The target is a protein from Desulfobacterales bacteria with a putative pyridoxamine 5'-phosphate oxidase domain, and the sequence here may be just one domain of it. The binding site spans an N-terminal helix, a strand with its adjoining loops, and a later helix.

Target sequence: MAVIPDIALDILAEPKSVKMVGTVNNEGVPNVVIISTISVLTPEKIAFADICLGKTKANLKQNGKLTITVIGSEKKAYQIKCKFIHFDKKTPIFGLWHEPIYQKTMMRLKAVAIANVIEVTEAGLDL

Starting binder, a nanobody: DVQLQASGGGSVQAGGSLRLSCVASQNINSFFWMGWYRQVPGSQRERVALIFTGGTSYAGSVEGRFTISRDNAKNSIYLQMNNLKPEDSAVYYCRANSFGSYWGQGTQVTVSS

Modelled complex:
């Protein structure tokens, strides 16, 4: 199990960072969406909100595979390979997230997706 | 908007101790984690210590000498810095993270040999 390095923690915390979640179904069809709620719970564990996940949620239920890509303001990017654990609805984590998300979005939190970090790589943005 | 006020810096001889404080303008239970960073002029800010629901994390250079703690009633986190060395001299910043990141203004720590 890997940990998120400090520079990637900082990029994930930037208000303007672009955060994407890639998933795949069992037929190998990829899906990539922007998910601005991606947050670090611990250096080994990532979470994001399920408000309107759609295909991302369906794919995670099929195989639990996901990769997060985050791009910061200085053109630094990281790929964070994760293994999905579960959608949390009834533990203290859901309660902790519900109020901040509602205050920011005015939308109801359905669940919190929880994933373990497997591998972190720098995603070289030599454009 | 979240305000973080860091204090407790100062000058101390090597081997001495200091305790930094950071007071948040809102309930710190609303943050996923908080922490301390430091910066020497000409260098990037570096992580010193983080505190999150399930534990703490320290930079290797301060482990065993520094202790991060929180007091929810005072909306504060602290950094107890023991056995200070000249290389610990820096501006220390507190940070709070939820769906965004917030920084304090910093407090200067100067350790003389």
């Amino acid at each position: 199990m890997a940990v998120i390095p400090d520079i990637a923690l900082d990029i994930l915390a930037e208000p303007k960072s672009v955060k994407m979640v890639g998933t795949v179904n069992n037929e190998g069809v990829p899906n990539v969406v922007i998910i601005s709620t991606i947050s670090v719970l611990t250096p080994e564990k990532i979470a994001f909100a399920d408000i309107c996940l759609g295909k991302t949620k369906a794919n995670l239920k099929q195989n639990g595979k996901l990769t997060i890509t985050v791009i910061g303001s200085e053109k630094k990017a990281y790929q964070i390979k994760c293994k999905f654990i579960h959608f949390d609805k009834k533990t203290p984590i859901f309660g902790l997230w519900h109020e901040p998300i509602y205050q920011k979005t005015m939308m109801r939190l359905k669940a919190v997706a929880i994933a373990n970090v497997i591998e972190v790589t720098e995603a070289g943005l030599d454009l | 908007d979240v305000q973080l006020q860091a204090s407790g810096g100062g000058s101390v001889q090597a081997g001495g101790s200091l305790r930094l404080s950071c007071v948040a303008s809102q309930n710190i239970n609303s943050f996923f984690w908080m922490g301390w960073y430091r910066q020497v002029p000409g260098s990037q800010r570096e992580r010193v210590a983080l505190i999150f629901t399930g534990g703490t994390s320290y930079a290797g250079s301060v482990e065993g000498r520094f202790t991060i703690s929180r007091d929810n009633a005072k909306n504060s986190i602290y950094l107890q810095m023991n056995n200070l060395k000249p290389e610990d001299s820096a501006v220390y910043y507190c940070r709070a993270n939820s769906f965004g990141s917030y920084w304090g203004q910093g407090t200067q720590v100067t350790v003389s040999s």

Numbering is sequential along each chain, with no antibody scheme. All structures and binding effects described here are computed, and none is measured.

In the starting model, the binder's framework residue Tyr37 hydrogen bonds to target Asp10, while its Arg47 and Arg95 form salt bridges with target Asp6 and Asp10, respectively. Among the binding loops, Phe32 in CDR1 lies against target Ser39 and Trp97, and Phe52 in CDR2 against target Thr42 and Pro43. In CDR3, Phe99 meets target Thr37, Trp97, Pro100 and Ile101, and Ser101 touches target Ala13. This design is the first lead. Every replacement is made in the binder, and each mutant is built from and compared with the current lead.

What happens on changing phenylalanine 52 to serine and glycine 100 to arginine? Predicted binding is weaker, and the starting design remains the lead. Phe52 rests on target Thr42 and Pro43, whereas Gly100 in CDR3 has no stable contact. The mutant cannot be placed on the target with confidence. Losing the ring or crowding CDR3 with a long, charged side chain could each be responsible.

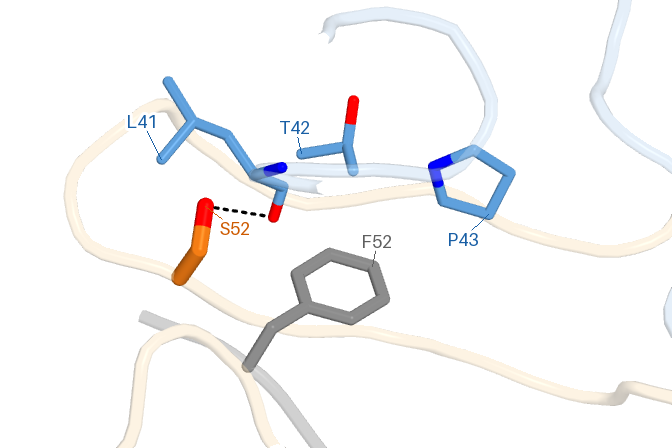
Phenylalanine 52 to serine near target Leu41, Thr42 and Pro43, with the old side chain gray, the new one orange and target residues blue. The close-ups each come from a single predicted structure, whose polar contacts are dashed; the text counts only contacts that most of the models share.

How does glycine 54 to leucine fare? This mutant is predicted to bind far better and becomes the current lead. Gly54 in CDR2 makes no lasting contact, but Leu54 packs against target Leu41 and Ile93 and forms a main-chain hydrogen bond with that leucine. The binder's Phe99 also reaches target Lys104. The new side chain probably buries a hydrophobic patch while steadying the loop against the target's strand.

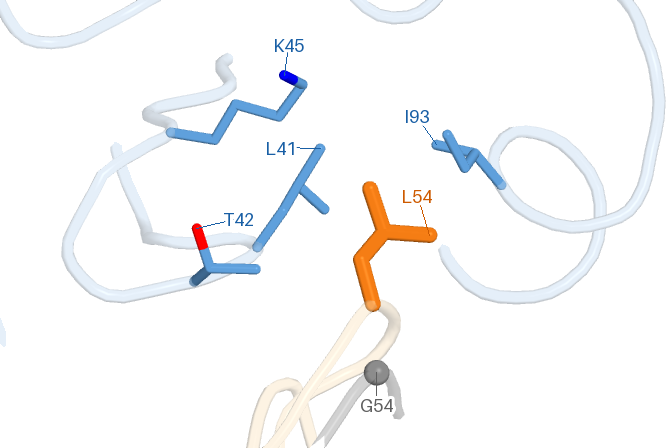
Glycine 54 to leucine, with target Leu41, Thr42, Lys45 and Ile93.

What follows from phenylalanine 52 to tryptophan together with phenylalanine 99 to glutamate? The mutant ranks far lower and is set aside. In the lead, Phe52 covers target Val40 through Pro43, and Phe99 lies on target Thr37, Pro100, Ile101 and Lys104. The mutant has no reliable pose. Tryptophan may be too bulky for the strand, and glutamate may be costly to bury on a largely nonpolar surface, but their effects cannot be separated here.

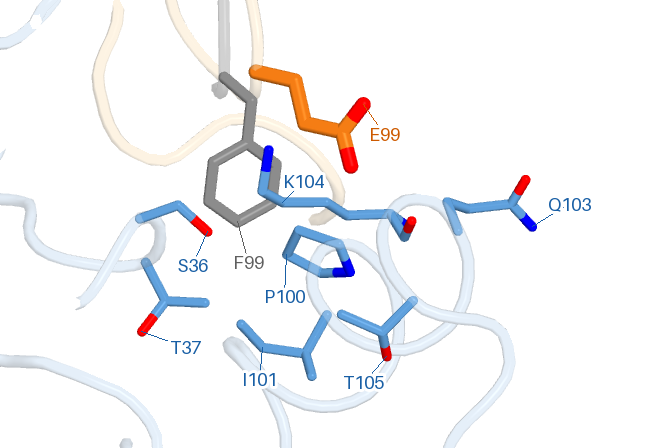
Phenylalanine 99 to glutamate, laid onto the lead's pose near target Thr37, Pro100, Ile101 and Lys104.

What about threonine 53 to aspartate with leucine 54 to glycine? Predicted binding is much weaker, so the lead stands. Thr53 grazes target Leu41, Ile93 and Leu96, and Leu54 supplies its packing and main-chain bond, but neither new residue holds a contact. The pose shifts, with the binder's Phe52 leaving target Val40 and Leu41 and its Phe99 leaving target Lys104. Undoing the leucine plausibly explains much of this, though a charge beside hydrophobic residues may add to it.

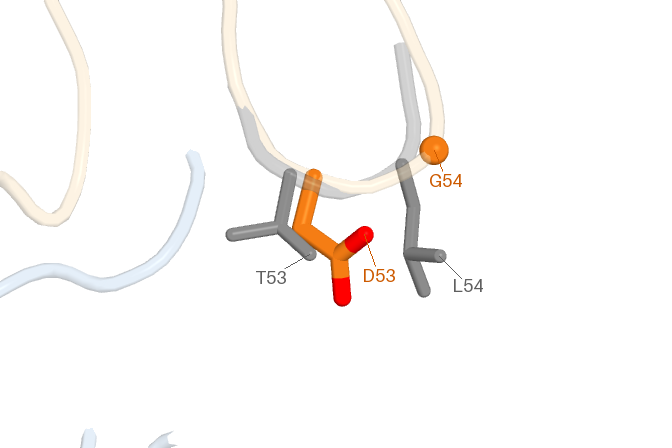
Leucine 54 to glycine and threonine 53 to aspartate, with the old binder laid onto the new pose and no target residue close enough to draw.

How does the next CDR2 position respond to glycine 55 to tyrosine? The replacement is predicted to be very harmful and is not kept. Gly55 only brushes target Leu41 and Thr42. Tyr55 packs on target Pro43, but the binder's Phe52 loses target Val40 and its Phe99 loses target Lys104. The loop may need glycine's small size or backbone freedom to sit properly.

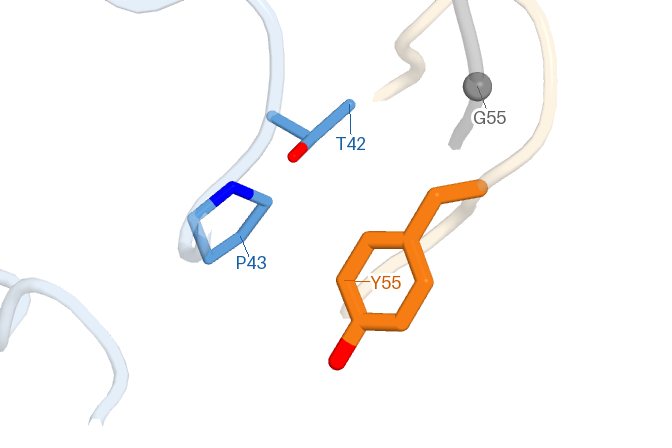
Glycine 55 to tyrosine, with target Thr42 and Pro43.

What does phenylalanine 52 to tryptophan do by itself? It underperforms badly in silico, leaving the lead unchanged. Where phenylalanine spans target Val40 through Pro43, tryptophan keeps only Thr42, and the pose moves. The binder's Phe32 now touches target Leu41, its Trp33 hydrogen bonds to the backbone of target Val40, and its Tyr37 bonds to target Asp6, while its Phe99 loses target Lys104. The larger ring apparently fits the strand poorly, and the new contacts do not compensate.

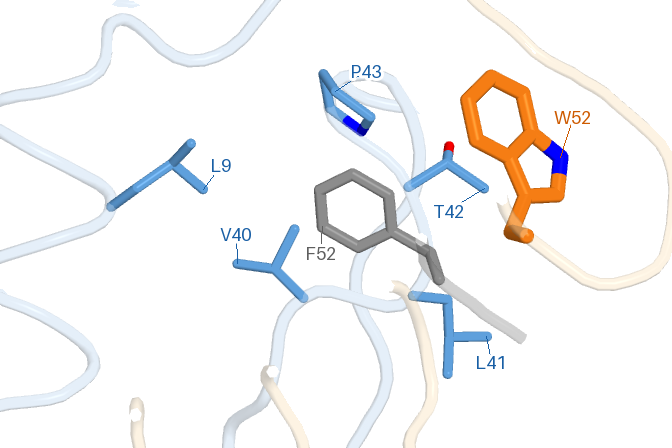
Phenylalanine 52 to tryptophan, with target Leu9 and Val40 through Pro43.

What is the effect of asparagine 97 to histidine in CDR3? Predicted binding is stronger, and this mutant takes over as the current lead. Both side chains pack on target Ala13, but with histidine present the binder's Trp33 reaches that alanine too. The flat ring may help close the interface around its small methyl group.

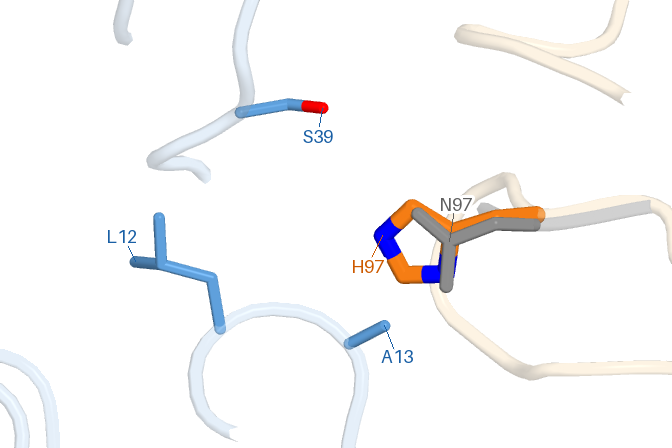
Asparagine 97 to histidine, with target Leu12, Ala13 and Ser39.

How do leucine 50 to valine and phenylalanine 99 to tyrosine fare together? The pair is predicted to bind far worse and is dropped. Leu50 in CDR2 lightly touches target Leu9, which the shorter valine does not reach. Phe99 in this lead lies on target Thr37 and Ile101, and Tyr99 keeps these while adding Pro100 and Lys104. The contacts hardly explain so large a loss, although a gap at position 50 or a poorly accommodated hydroxyl could contribute.

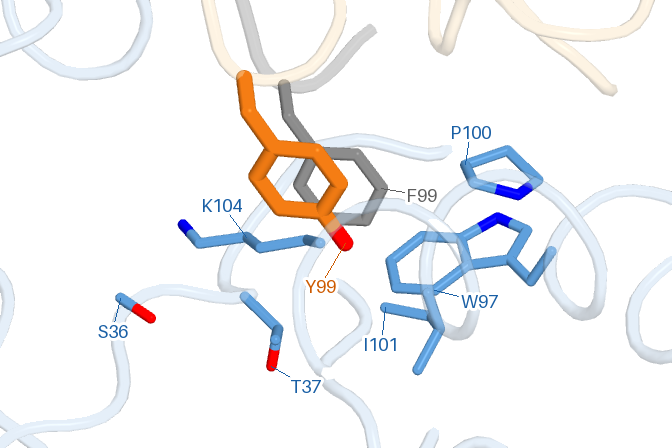
Phenylalanine 99 to tyrosine, with target Thr37, Trp97, Pro100, Ile101 and Lys104.

What comes of serine 30 to isoleucine and tryptophan 33 to leucine, both in CDR1? This mutant ranks far below the lead, which stays. Ile30 reaches target Pro100 where serine has no steady partner, but Leu33 gives up the tryptophan's contact with target Ala13. The binder's Asn29 gains target Leu96, and its Phe99 gains target Trp97. Removing the broad indole ring is a plausible cause, though neither replacement is tested alone.

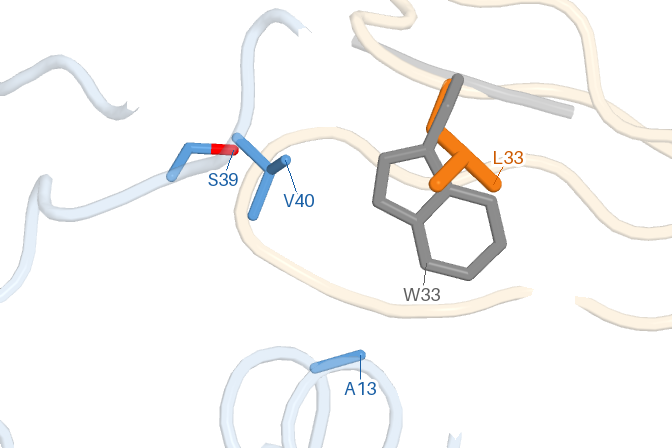
Tryptophan 33 to leucine, with target Ala13, Ser39 and Val40.

What happens with phenylalanine 99 to leucine alone? Predicted binding is far weaker, and the phenylalanine stays. Leu99 retains target Thr37 and Ile101 and also touches Pro100 and Lys104, so lost neighbors do not account for the result. Hydrophobicity alone seems insufficient, and the shape of the phenyl ring may be what suits this surface.

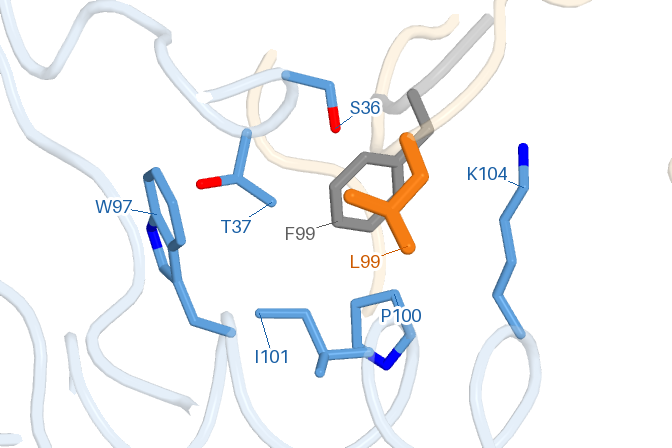
Phenylalanine 99 to leucine, with target Thr37, Trp97, Pro100, Ile101 and Lys104.

How about threonine 53 to asparagine with histidine 97 to tyrosine? The combination is predicted to be harmless but no real improvement, so the lead is retained. Asn53 preserves threonine's packing on target Leu41 and Leu96 and adds a hydrogen bond to target Trp97. Tyr97 stays on target Ala13 and bonds to target Lys19 and the backbone of target Leu12. These bonds may only repay the cost of stripping water from polar groups, or the replacements may offset each other.

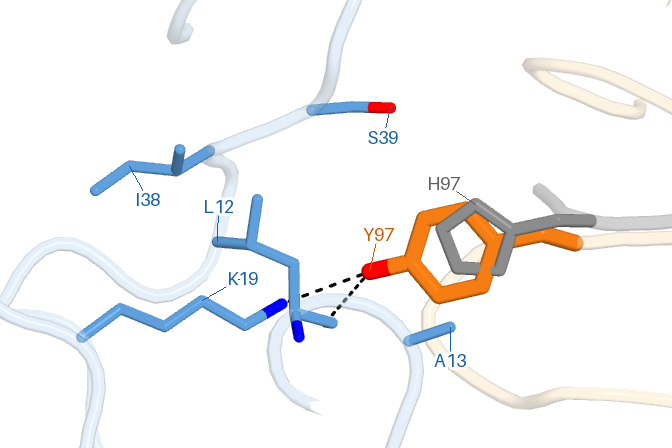
Histidine 97 to tyrosine, with target Leu12, Ala13, Lys19 and Ser39.

What results from tryptophan 33 to phenylalanine and phenylalanine 52 to asparagine? The mutant strongly underperforms in silico and is discarded. Position 33 trades target Ala13 for Val40, and position 52 exchanges its broad packing for a hydrogen bond to the backbone of target Leu41. As the pose shifts, the binder's Tyr37 switches from target Asp10 to Asp6 and its Phe32 gains target Leu41, while its Arg47 stops packing on target Asp6 and its Thr53 leaves target Leu96. The original rings may jointly help set the binder's orientation.

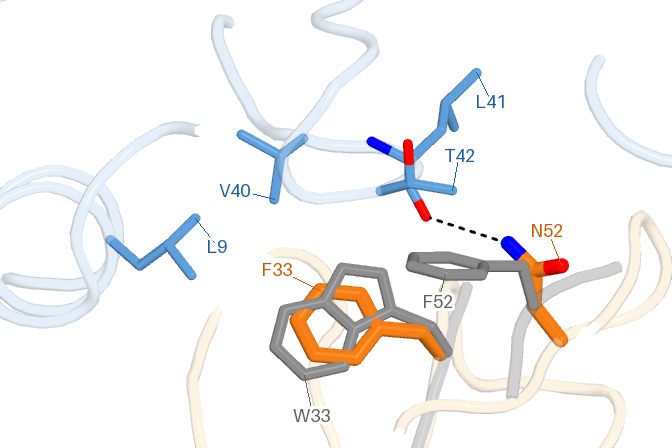
Phenylalanine 52 to asparagine and tryptophan 33 to phenylalanine, with the old binder laid onto the new pose near target Leu9, Val40, Leu41 and Thr42.

What do methionine 34 to alanine in CDR1 and threonine 56 to isoleucine in CDR2 do? The mutant is predicted to bind better, and both replacements pass into the current lead. Neither position has a steady target contact before or after, so contacts offer no explanation. An indirect effect on loop shape is possible, and it could come from either replacement or both.

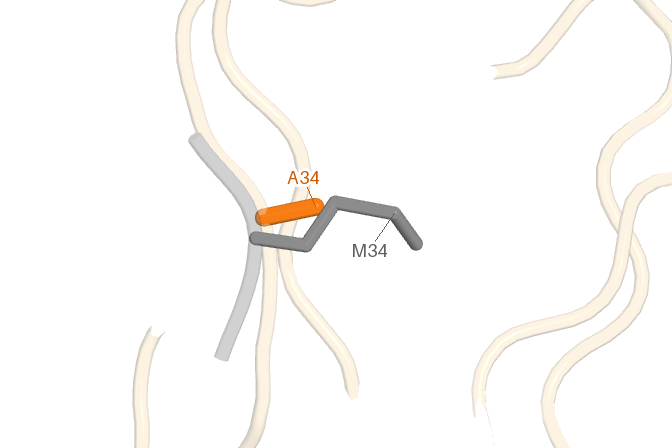
Methionine 34 to alanine, with no target residue close enough to draw.

How does phenylalanine 31 to tryptophan in CDR1 compare? It ranks lower and is not carried forward. Neither ring touches the target consistently, which leaves the loss unexplained, though the added bulk might disturb neighboring binder residues.

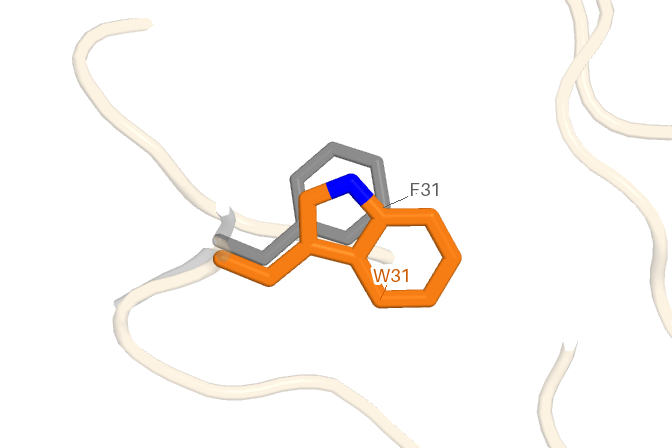
Phenylalanine 31 to tryptophan, with no target residue close enough to draw.

And asparagine 29 to tyrosine, in the same loop? This replacement is predicted to be harmful, so the lead holds. Asn29 skims target Leu96, and Tyr29 packs against it more fully. That contact does not explain a loss, and the cost may lie in the loop's own conformation.

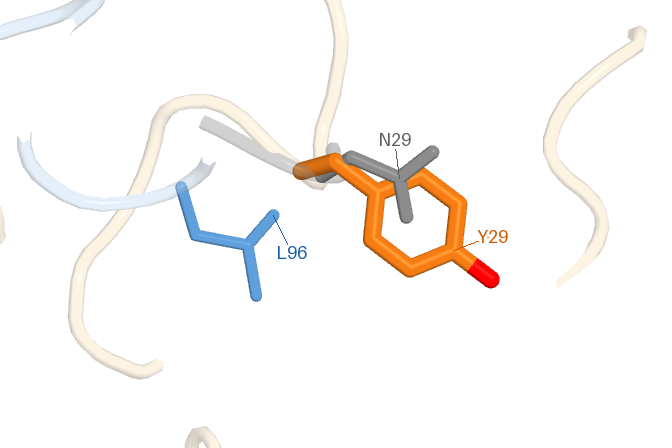
Asparagine 29 to tyrosine, with target Leu96.

What happens in CDR3 with arginine 95 to methionine and phenylalanine 99 to glutamine? Predicted binding is much weaker, and neither is adopted. Met95 cannot form arginine's salt bridge with target Asp10 and merely grazes target Ala13. Gln99 keeps target Lys104 but loses Thr37, Pro100 and Ile101. The binder's Trp33 leaves target Leu9 and gains target Ser39 and Val40, and its Ser101 bonds to the backbone of target Ala13. Both the lost charge pair and the lost ring are likely contributors.

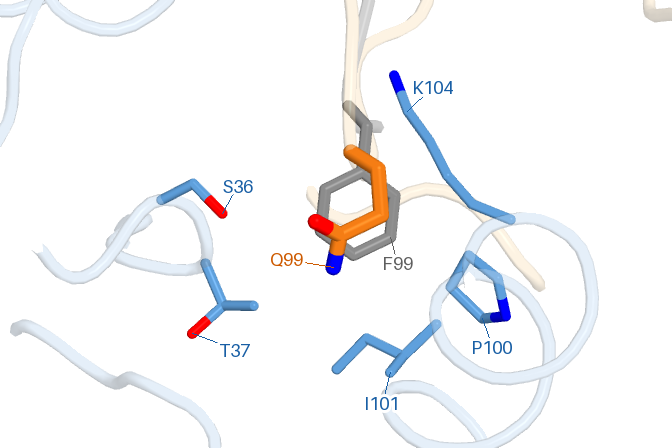
Phenylalanine 99 to glutamine, with target Thr37, Pro100, Ile101 and Lys104.

What is the effect of glycine 55 to tyrosine combined with serine 101 to alanine? The mutant ranks far lower and does not displace the lead. In the lead, Gly55 just touches target Leu41 and Thr42, and Ser101 rests on target Ala13, but the mutant yields no dependable pose. Tyrosine 55 is predicted to be very harmful alone in an earlier lead, so it may suffice here, leaving the alanine's effect unknown.

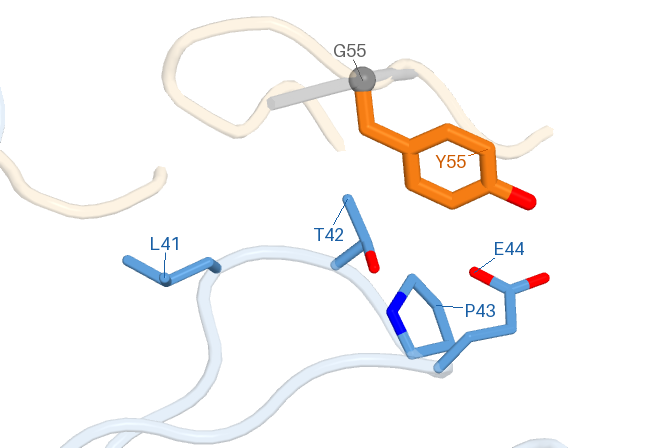
Glycine 55 to tyrosine, laid onto the lead's pose near target Leu41, Thr42, Pro43 and Glu44.

The best design overall carries glycine 54 to leucine, asparagine 97 to histidine, methionine 34 to alanine and threonine 56 to isoleucine. It is predicted to bind far better than the starting nanobody, with a confidently modelled interface.

Final sequence: DVQLQASGGGSVQAGGSLRLSCVASQNINSFFWAGWYRQVPGSQRERVALIFTLGISYAGSVEGRFTISRDNAKNSIYLQMNNLKPEDSAVYYCRAHSFGSYWGQGTQVTVSS

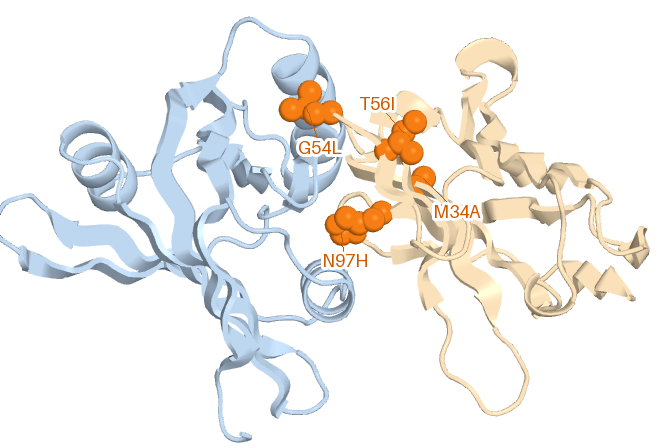
The final complex, with the target pale blue, the binder pale orange and the side chains that differ from the start as orange spheres.

Against this target, the predictions favor close-fitting hydrophobic side chains along the strand and the later helix. The binder's Leu54 covers target Leu41 and Ile93 and bonds to the strand's backbone, its Phe52 spans target Leu9 and Val40 through Pro43, and glycine suits the neighboring position 55. Its Phe99 occupies the surface of target Thr37, Pro100, Ile101 and Lys104, while its Phe32, never varied, lies on target Ser39, Trp97 and Pro100.

At the N-terminal helix, the predictions favor rings around target Ala13, supplied by the binder's Trp33 and His97. The helix's Asp6 and Asp10 are met by the binder's Arg47, Arg95 and Tyr37, a charged and polar set that seems worth keeping, although none is changed in isolation. Ala34 and Ile56 are favored as a pair, for reasons the contacts do not reveal.

The predictions argue against tryptophan at binder position 52, leucine at 99, tyrosine at 55, and larger side chains at 29 and 31. Polar residues at 52 or 99 and smaller ones at 33 also look unfavorable, though they appear only in paired replacements. Throughout, extra contacts alone are a poor guide to stronger predicted binding.